A binder to this site on a Cyanovirin-N domain-containing protein from Aspergillaceae faces a mixed chemical problem. Short strands offer backbone groups that need hydrogen-bond partners, greasy isoleucines and tyrosines sit among polar side chains, and an arginine adds positive charge. The binder here is a 124-residue nanobody. Every structure and outcome below is computed, and nothing has been measured.

Target: MRFTSTFLILAAAMGAIAAPNAEPVQLEARDERISVDICSGVNLGNCINIGIYTQHQCYNLNGSPVNDNVKSVRIPNGYRCRFWDSTKCNGGGTGDIQAPGNNNINGGSLSSIKCYKN

Starting nanobody: QVQLQESGGGLVQAGGSLRLSCATSTHLSGINDVAWFRQAPGKEREFVAVLDLVAGITDYANSVKNRFTISRDNAKNTVYLQMNSLKPEDTAVYYCAARNYPGSKYTPSSFSNWGQGTQVTVSS

Backbone model:
């Protein structure tokens, strides 16, 4: 009866993949990079495209070409994003914005973003 | 204003290795991306490698994958490019660049702060 063991398969098989050099977090689960449009005009006017990872990463927007004046956003299907007034993803902000985005975000100068997979 | 200074360029035989350094004037925690670009004579600057310092994730141009490795030392405010298995086609001026937001594209125009460059010459 040989079964299974195979289990593990793949563990061994996985072990055949060389461990990357120990720079941390390169192969963590959910390391997806998504593309989001952030726009300083309403209705997706005057946008930049950002590429961000969706795992608890707080990205500071204070230095972006839109001058932290976010008025609309396009979010890819299957994801949601939150913006905050601070640069630290805390305090006041927008709450969840689901795909496909929001064409008229009211609020102050938004200065940070996180995105999440649904 | 962050200032960037590259070092470590030089002349090397094909198949050899070099490590470039990009020292920054501020702590790396204030920077989103550090990238390496290169410019061969008569060509435009092209993307080589990037480190997203927020996510700790790297990306590379296809022509350098598995030969070049970008890394950092936070205590020294320095980003490195380890270049192995060098080829004559890698001959260029190498520049480090930084930006404070996570632009999706790795084009020279999307980076706001630049070093002065360091020459790498790979002889056959």
């Amino acid at each position: 009866m040989r079964f299974t063991s195979t289990f593990l398969i793949l563990a061994a098989a996985m072990g055949a993949i060389a461990a990357p050099n120990a720079e941390p977090v390169q192969l963590e689960a959910r390391d997806e990079r998504i593309s989001v449009d952030i726009c300083s005009g309403v209705n997706l006017g005057n946008c930049i495209n950002i590429g961000i990872y969706t795992q608890h990463q707080c990205y500071n927007l204070n230095g972006s070409p839109v001058n932290d004046n976010v008025k609309s956003v396009r979010i890819p299907n299957g994801y949601r994003c939150r913006f905050w007034d601070s640069t630290k993803c805390n305090g006041g902000g927008t709450g969840d914005i689901q795909a496909p985005g929001n064409n008229n975000i009211n609020g102050g100068s938004l200065s940070s973003i996180k995105c999440y997979k649904n | 204003q962050v200032q960037l200074q590259e070092s470590g360029g030089g002349l090397v035989q094909a198949g050899g290795s070099l490590r470039l350094s990009c020292a920054t004037s501020t702590h790396l925690s204030g920077i989103n991306d550090v990238a390496w670009f290169r410019q061969a004579p008569g060509k435009e600057r092209e993307f080589v490698a990037v480190l997203d310092l927020v996510a700790g994730i790297t990306d590379y141009a296809n022509s350098v994958k598995n030969r070049f490795t970008i890394s950092r030392d936070n205590a020294k405010n320095t980003v490195y490019l380890q270049m192995n298995s060098l080829k004559p086609e890698d001959t260029a001026v190498y520049y480090c660049a930084a930006r404070n937001y996570p632009g999706s594209k790795y084009t020279p125009s999307s980076f706001s702060n630049w070093g002065q460059g360091t020459q790498v010459t790979v002889s056959s």

Numbering runs sequentially along each chain rather than by an antibody scheme. At the start, the binder's CDR3 lies against target strand residues Ile48 to Ile52 and reaches the target's Arg33, Ser64 and Pro65. CDR2 covers target Tyr53, Gln57 and Tyr59, and Asn32 of CDR1 also touches Tyr59.

## Mutant 1: position 103

In the p.Gly103Ala variant, predicted recognition of the target improves over the starting design. This CDR3 residue makes a backbone hydrogen bond with target Arg33 both before and after, while the binder's Tyr101 gains a contact with target Gly63. Alanine permits fewer backbone conformations than glycine, so it may steady the loop. The edit is carried forward.

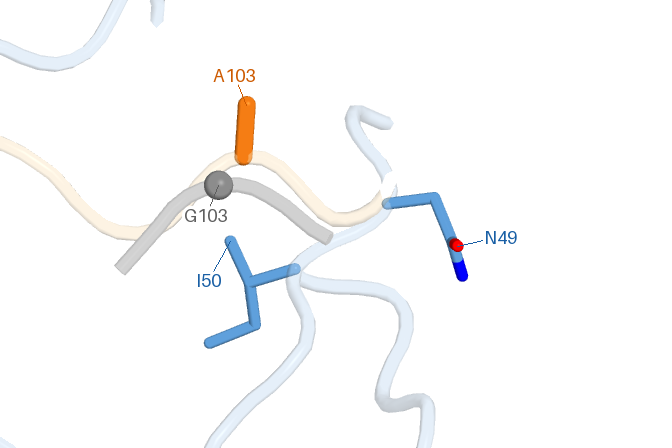
The p.Gly103Ala edit near target Asn49 and Ile50, with the old side chain gray, the new one orange and target residues blue. These views use one predicted model apiece and draw its polar contacts as dashes; the text goes by what most predictions agree on, which may be fewer bonds.

## Mutant 2: positions 101 and 102

In this binder, p.Tyr101Ser + p.Pro102Thr sharply reduces predicted binding. In the running best, the Tyr101 ring rests on target Ile48, Gly63, Ser64 and Pro65. Pro102 nestles against target Ile50, Ile52 and Tyr59, with a main-chain hydrogen bond to Gly51. The mutant cannot be placed reliably on the target, so its contacts are unknown. Two small polar residues probably substitute poorly for two rings, but their effects cannot be separated.

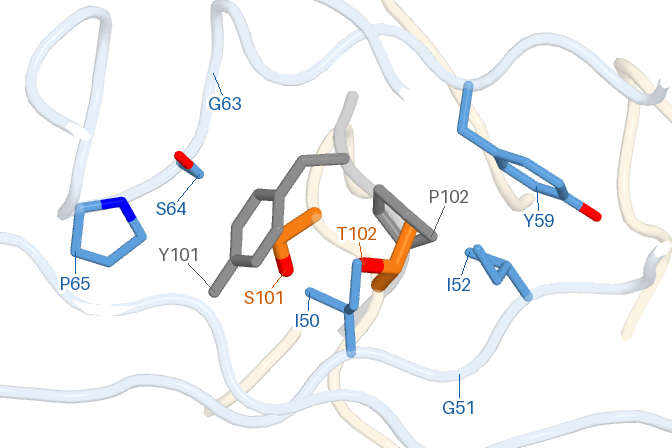
The p.Tyr101Ser + p.Pro102Thr edits, laid onto the earlier pose, with target Ile50 to Ile52, Tyr59 and Gly63 to Pro65.

## Mutant 3: position 30

With p.Gly30Asp, the binder is predicted to hold more tightly than the running best. Neither glycine nor aspartate at this CDR1 position touches the target consistently, so the contacts do not explain the gain. An effect on loop shape or overall charge is possible. Asp30 joins Ala103 in the running best.

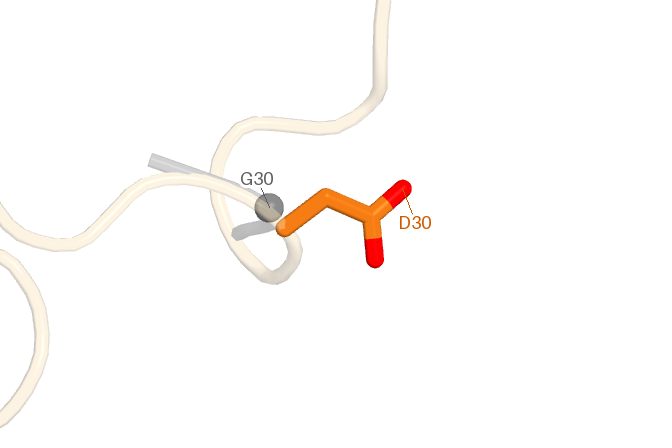
The p.Gly30Asp edit, with no target residue close enough to draw.

## Mutant 4: position 100

The change p.Asn100Asp is computed to destabilize binding. Asn100, in CDR3, only grazes target Asn60 and Gly63, and aspartate similarly grazes Asn60 and Asn62. The new charge finds no evident partner, but such faint contacts offer little explanation. Asparagine stays.

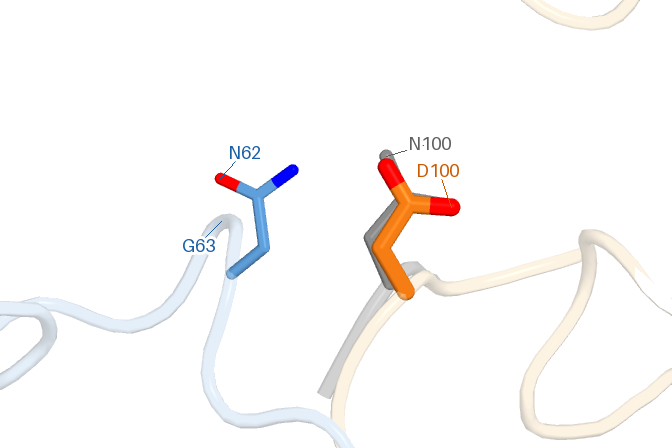
The p.Asn100Asp edit beside target Asn62 and Gly63.

## Mutant 5: positions 103 and 104

For p.Ala103Leu + p.Ser104Trp, the predicted binding outlook is positive. Leu103 keeps the backbone hydrogen bond to target Arg33. Trp104 preserves the serine's backbone bonds to target Arg33 and Asn49, gives up an additional hydrogen bond to Asn49, and extends its packing from Asn49 and Ile50 to include Arg33, Ile34, Ser35 and Gly51. A broad indole plausibly suits this stretch of strand, although neither edit can take the credit alone. Both are carried forward.

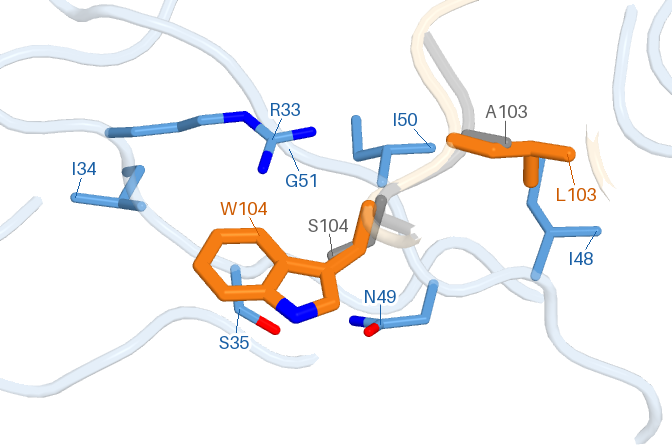
The p.Ala103Leu + p.Ser104Trp edits against target Arg33 to Ser35 and Ile48 to Gly51.

## Mutant 6: position 104

In the p.Trp104Asn variant, modelled recognition is about equal to that of the running best. Asparagine keeps both backbone bonds, packs over a smaller area of the target, Asn49 to Gly51, and adds hydrogen bonds to Arg33 and Asn49. Elsewhere, binder Leu103 loses its bond to target Arg33, and binder Ile57 loses a contact with target Asp31. Polar bonding may compensate for lost packing, so bulk is apparently optional here. Trp104 remains.

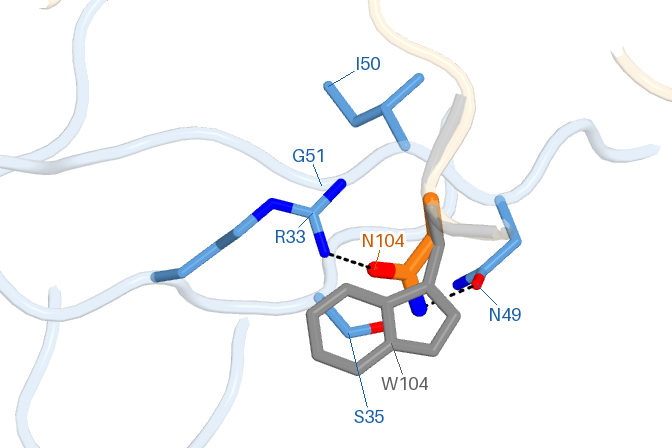
The p.Trp104Asn edit, with the old binder laid onto the new pose, near target Arg33, Ser35 and Asn49 to Gly51.

## Mutant 7: positions 101 and 106

Here p.Tyr101Val + p.Tyr106Gly greatly weakens predicted binding. Valine reaches only target Ser64, abandoning Ile48, Gly63 and Pro65. Tyr106 both packs against target Arg33 and hydrogen-bonds to it, a natural pairing for a phenol and an arginine, whereas glycine makes no lasting contact. CDR3 loses support in two places at once, and the running best stands.

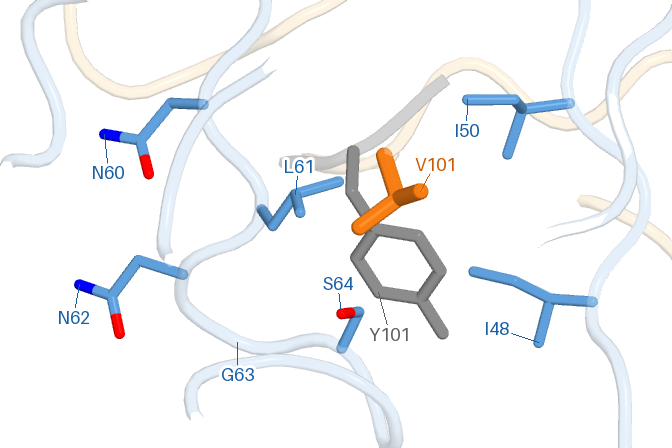
The p.Tyr101Val edit near target Ile48, Ile50 and Asn60 to Ser64.

## Mutant 8: position 100

Made on the present running best, p.Asn100Asp gives a binder predicted to be on par with it. Both residues merely brush target Asn60 and Asn62. The same edit was unfavorable before Leu103 and Trp104 arrived, so its cost may depend on the surrounding loop. It is not adopted.

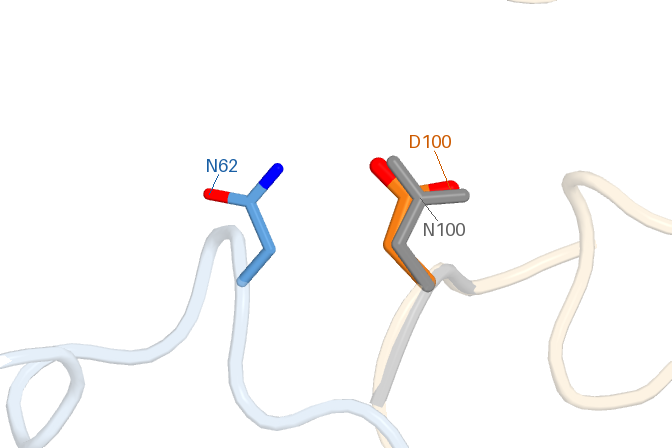
The p.Asn100Asp edit beside target Asn62.

## Mutant 9: position 57

The change p.Ile57Pro is computed to be roughly neutral for binding. Ile57, in CDR2, lies against target Asp31 and Tyr53, and proline retains only Tyr53. The Asp31 contact therefore seems to contribute little. Isoleucine stays.

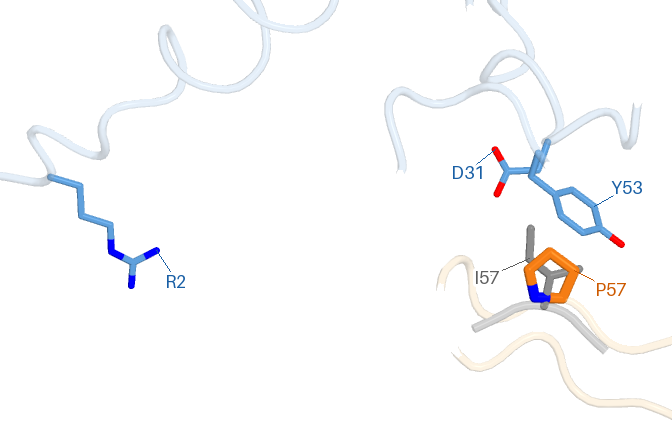
The p.Ile57Pro edit with target Arg2, Asp31 and Tyr53.

## Mutant 10: position 56

For p.Gly56Ser, the predicted outlook is essentially neutral. Neither residue at this CDR2 position engages the target steadily. The loop appears to accept a small side chain without profiting from it, and glycine is retained.

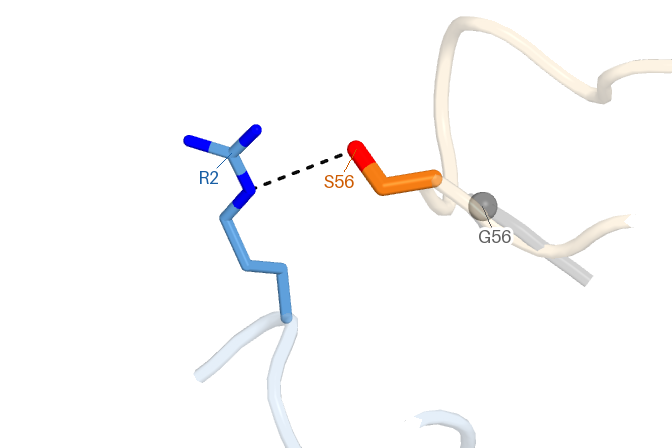
The p.Gly56Ser edit near target Arg2.

## Mutant 11: positions 56 and 101

In the p.Gly56Arg + p.Tyr101Thr variant, predicted recognition is poorer than in the running best. Arg56 finds no stable partner on the target. Thr101, like valine earlier, holds only target Ser64, and the binder shifts on the surface. Losing the ring's reach is the likelier cause, though the arginine may contribute. Neither edit is kept.

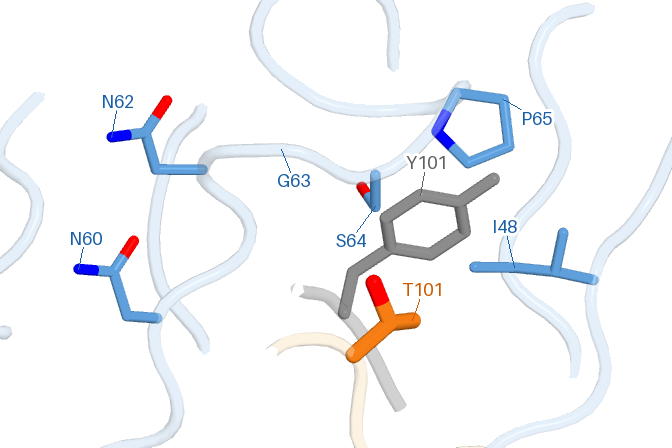
The p.Tyr101Thr edit near target Ile48, Asn60 and Asn62 to Pro65.

## Mutant 12: positions 101 and 106

In this binder, p.Tyr101Val + p.Tyr106Ser reduces predicted binding. Val101 again touches only target Ser64, and Ser106 fails to take over the tyrosine's hold on target Arg33. The loss is milder than with Val101 and Gly106, despite matching contacts at these positions, perhaps because serine leaves the loop less flexible. Both tyrosines stay.

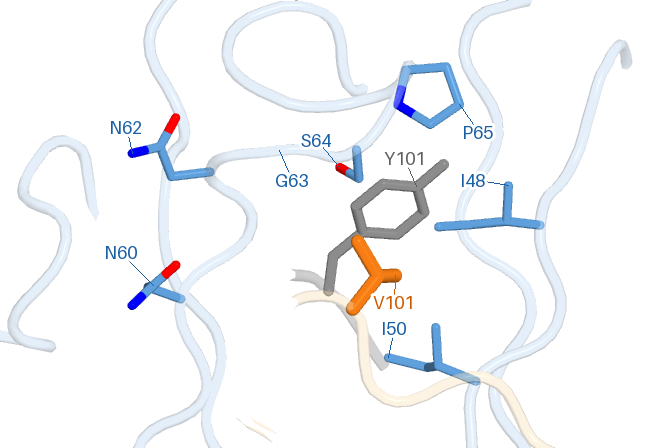
The p.Tyr101Val edit with target Ile48, Ile50, Asn60 and Asn62 to Pro65.

## Mutant 13: positions 99 and 102

With p.Arg99Tyr + p.Pro102Ser, the binder is predicted to be far looser than the running best. Tyr99 removes a positive charge that sat close to target Arg33, but makes no steady contact itself. Ser102 hydrogen-bonds to the backbone of target Gly51 and touches Tyr59, yet loses Ile50 and Ile52. The pose shifts, and binder Ile57 leaves target Asp31. Lost nonpolar packing probably outweighs any relief of repulsion, although Arg99 could have a structural role of its own. The pair is dropped.

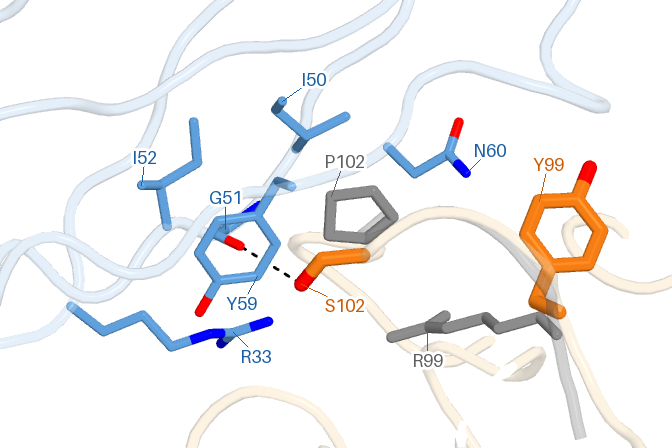
The p.Arg99Tyr + p.Pro102Ser edits with target Arg33, Ile50 to Ile52, Tyr59 and Asn60.

## Mutant 14: positions 57 and 100

The change p.Ile57Lys + p.Asn100Leu is computed to leave binding about where it was. Lysine lies against target Asp31 and Tyr53 as isoleucine does, with no salt bridge evident. Leu100 skims target Asn60 and Asn62, just like asparagine. Both positions look tolerant, unless the effects cancel, and the running best is unchanged.

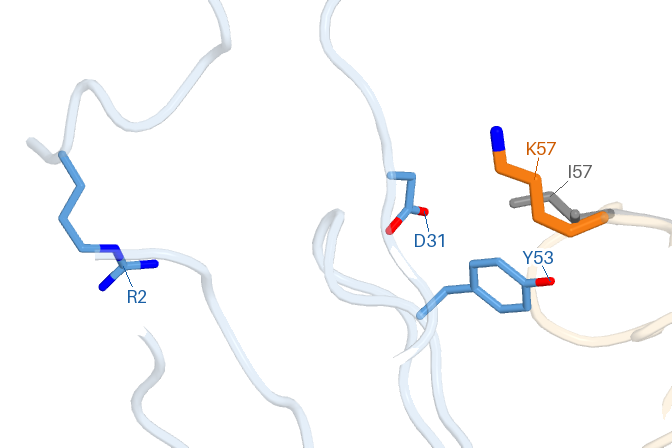
The p.Ile57Lys edit with target Arg2, Asp31 and Tyr53.

## Mutant 15: position 57

For p.Ile57Leu, the modelled outlook is close to neutral. Leucine preserves the contacts with target Asp31 and Tyr53. Every residue tried here offers aliphatic carbon to Tyr53, which may be all the position needs. Ile57 remains.

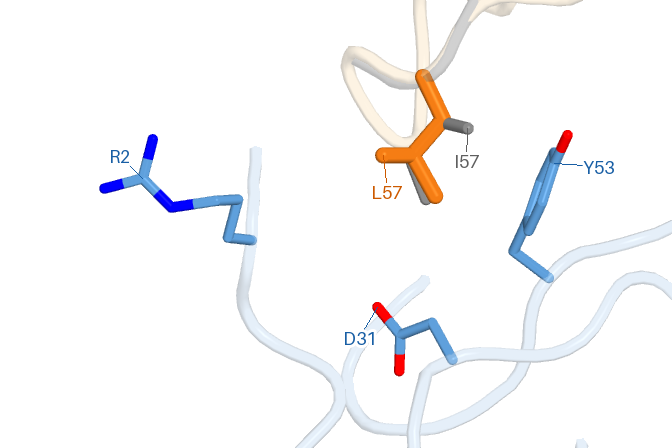
The p.Ile57Leu edit with target Arg2, Asp31 and Tyr53.

## Mutant 16: position 55

In the p.Ala55Gly variant, predicted recognition falls below that of the running best. The CDR2 alanine sits against target Tyr53 and Gln57, whereas glycine only grazes Gln57 and Tyr59. Binder Ile57 also loses target Asp31. This single edit suggests that one methyl group matters, through packing, loop restraint or both. Alanine stays.

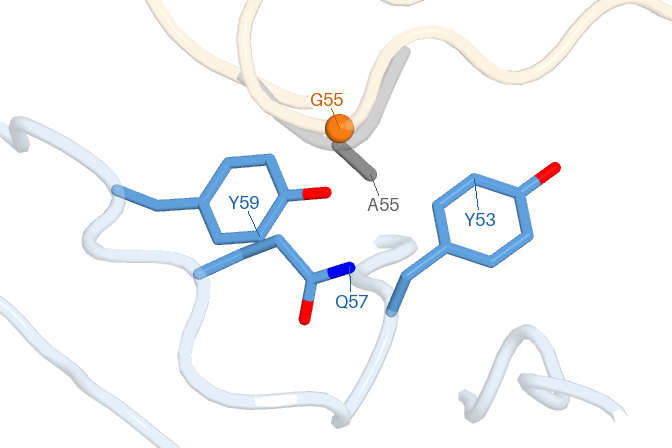
The p.Ala55Gly edit with target Tyr53, Gln57 and Tyr59.

## Mutant 17: positions 52 and 102

Here p.Asp52Asn + p.Pro102Phe severely reduces predicted binding. Binder Asp52, in CDR2, packs against target Tyr53 and Tyr59 and hydrogen-bonds to Tyr59. The mutant adopts a different pose, in which Asn52 bonds to target Asn49 and Phe102 pairs its backbone with Asn49 instead of Gly51. Phenylalanine may not fit the proline's niche, and an amide may be a weaker partner for Tyr59, but the two effects are confounded. Neither edit is kept.

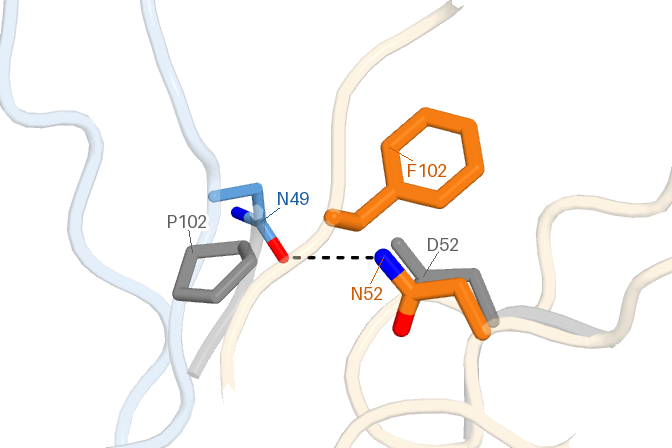
The p.Asp52Asn + p.Pro102Phe edits near target Asn49, with the old binder laid onto the new pose.

## What the target asks of a binder

The best design overall is mutant 5, which carries p.Gly30Asp + p.Gly103Leu + p.Ser104Trp relative to the start. It is predicted to bind far better than the starting nanobody, with a confidently modelled interface.

Final nanobody: QVQLQESGGGLVQAGGSLRLSCATSTHLSDINDVAWFRQAPGKEREFVAVLDLVAGITDYANSVKNRFTISRDNAKNTVYLQMNSLKPEDTAVYYCAARNYPLWKYTPSSFSNWGQGTQVTVSS

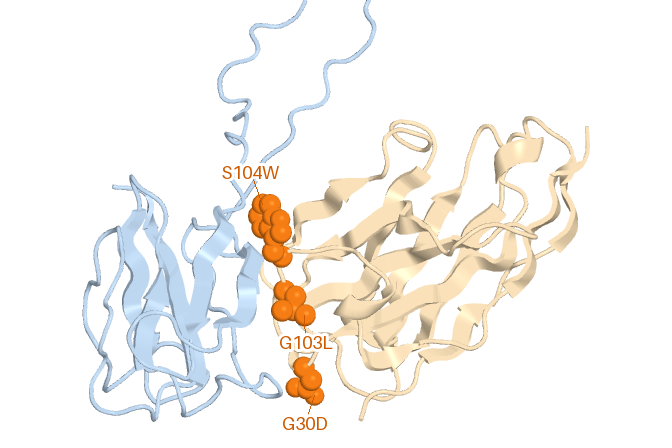
The final complex, with the target pale blue, the binder pale orange and side chains that differ from the start as orange spheres.

The predictions favor a CDR3 that combines backbone hydrogen bonds with well-placed rings. Binder Tyr101 spans the target from Ile48 to Pro65, Pro102 fits against Ile50, Ile52 and Tyr59, and Tyr106 holds Arg33. Every mutant replacing one of these fares worse, though none changes just one residue. Alanine is preferred to glycine at binder position 103, and leucine is accommodated there. Position 104 accepts either tryptophan's broad packing or asparagine's hydrogen bonds, both with backbone bonds to target Arg33 and Asn49.

In CDR2, the predictions favor Ala55 against target Tyr53 and Gln57 and, less certainly, Asp52 bonded to target Tyr59. Asp30 in CDR1 helps for reasons the contacts do not reveal. Binder position 57 is permissive, while the edits tried at 56 and 100 offer no gain. The changes to avoid are shrinking the two CDR3 tyrosines, exchanging Pro102 for a polar or bulky residue, and placing glycine at binder position 55, 103 or 106.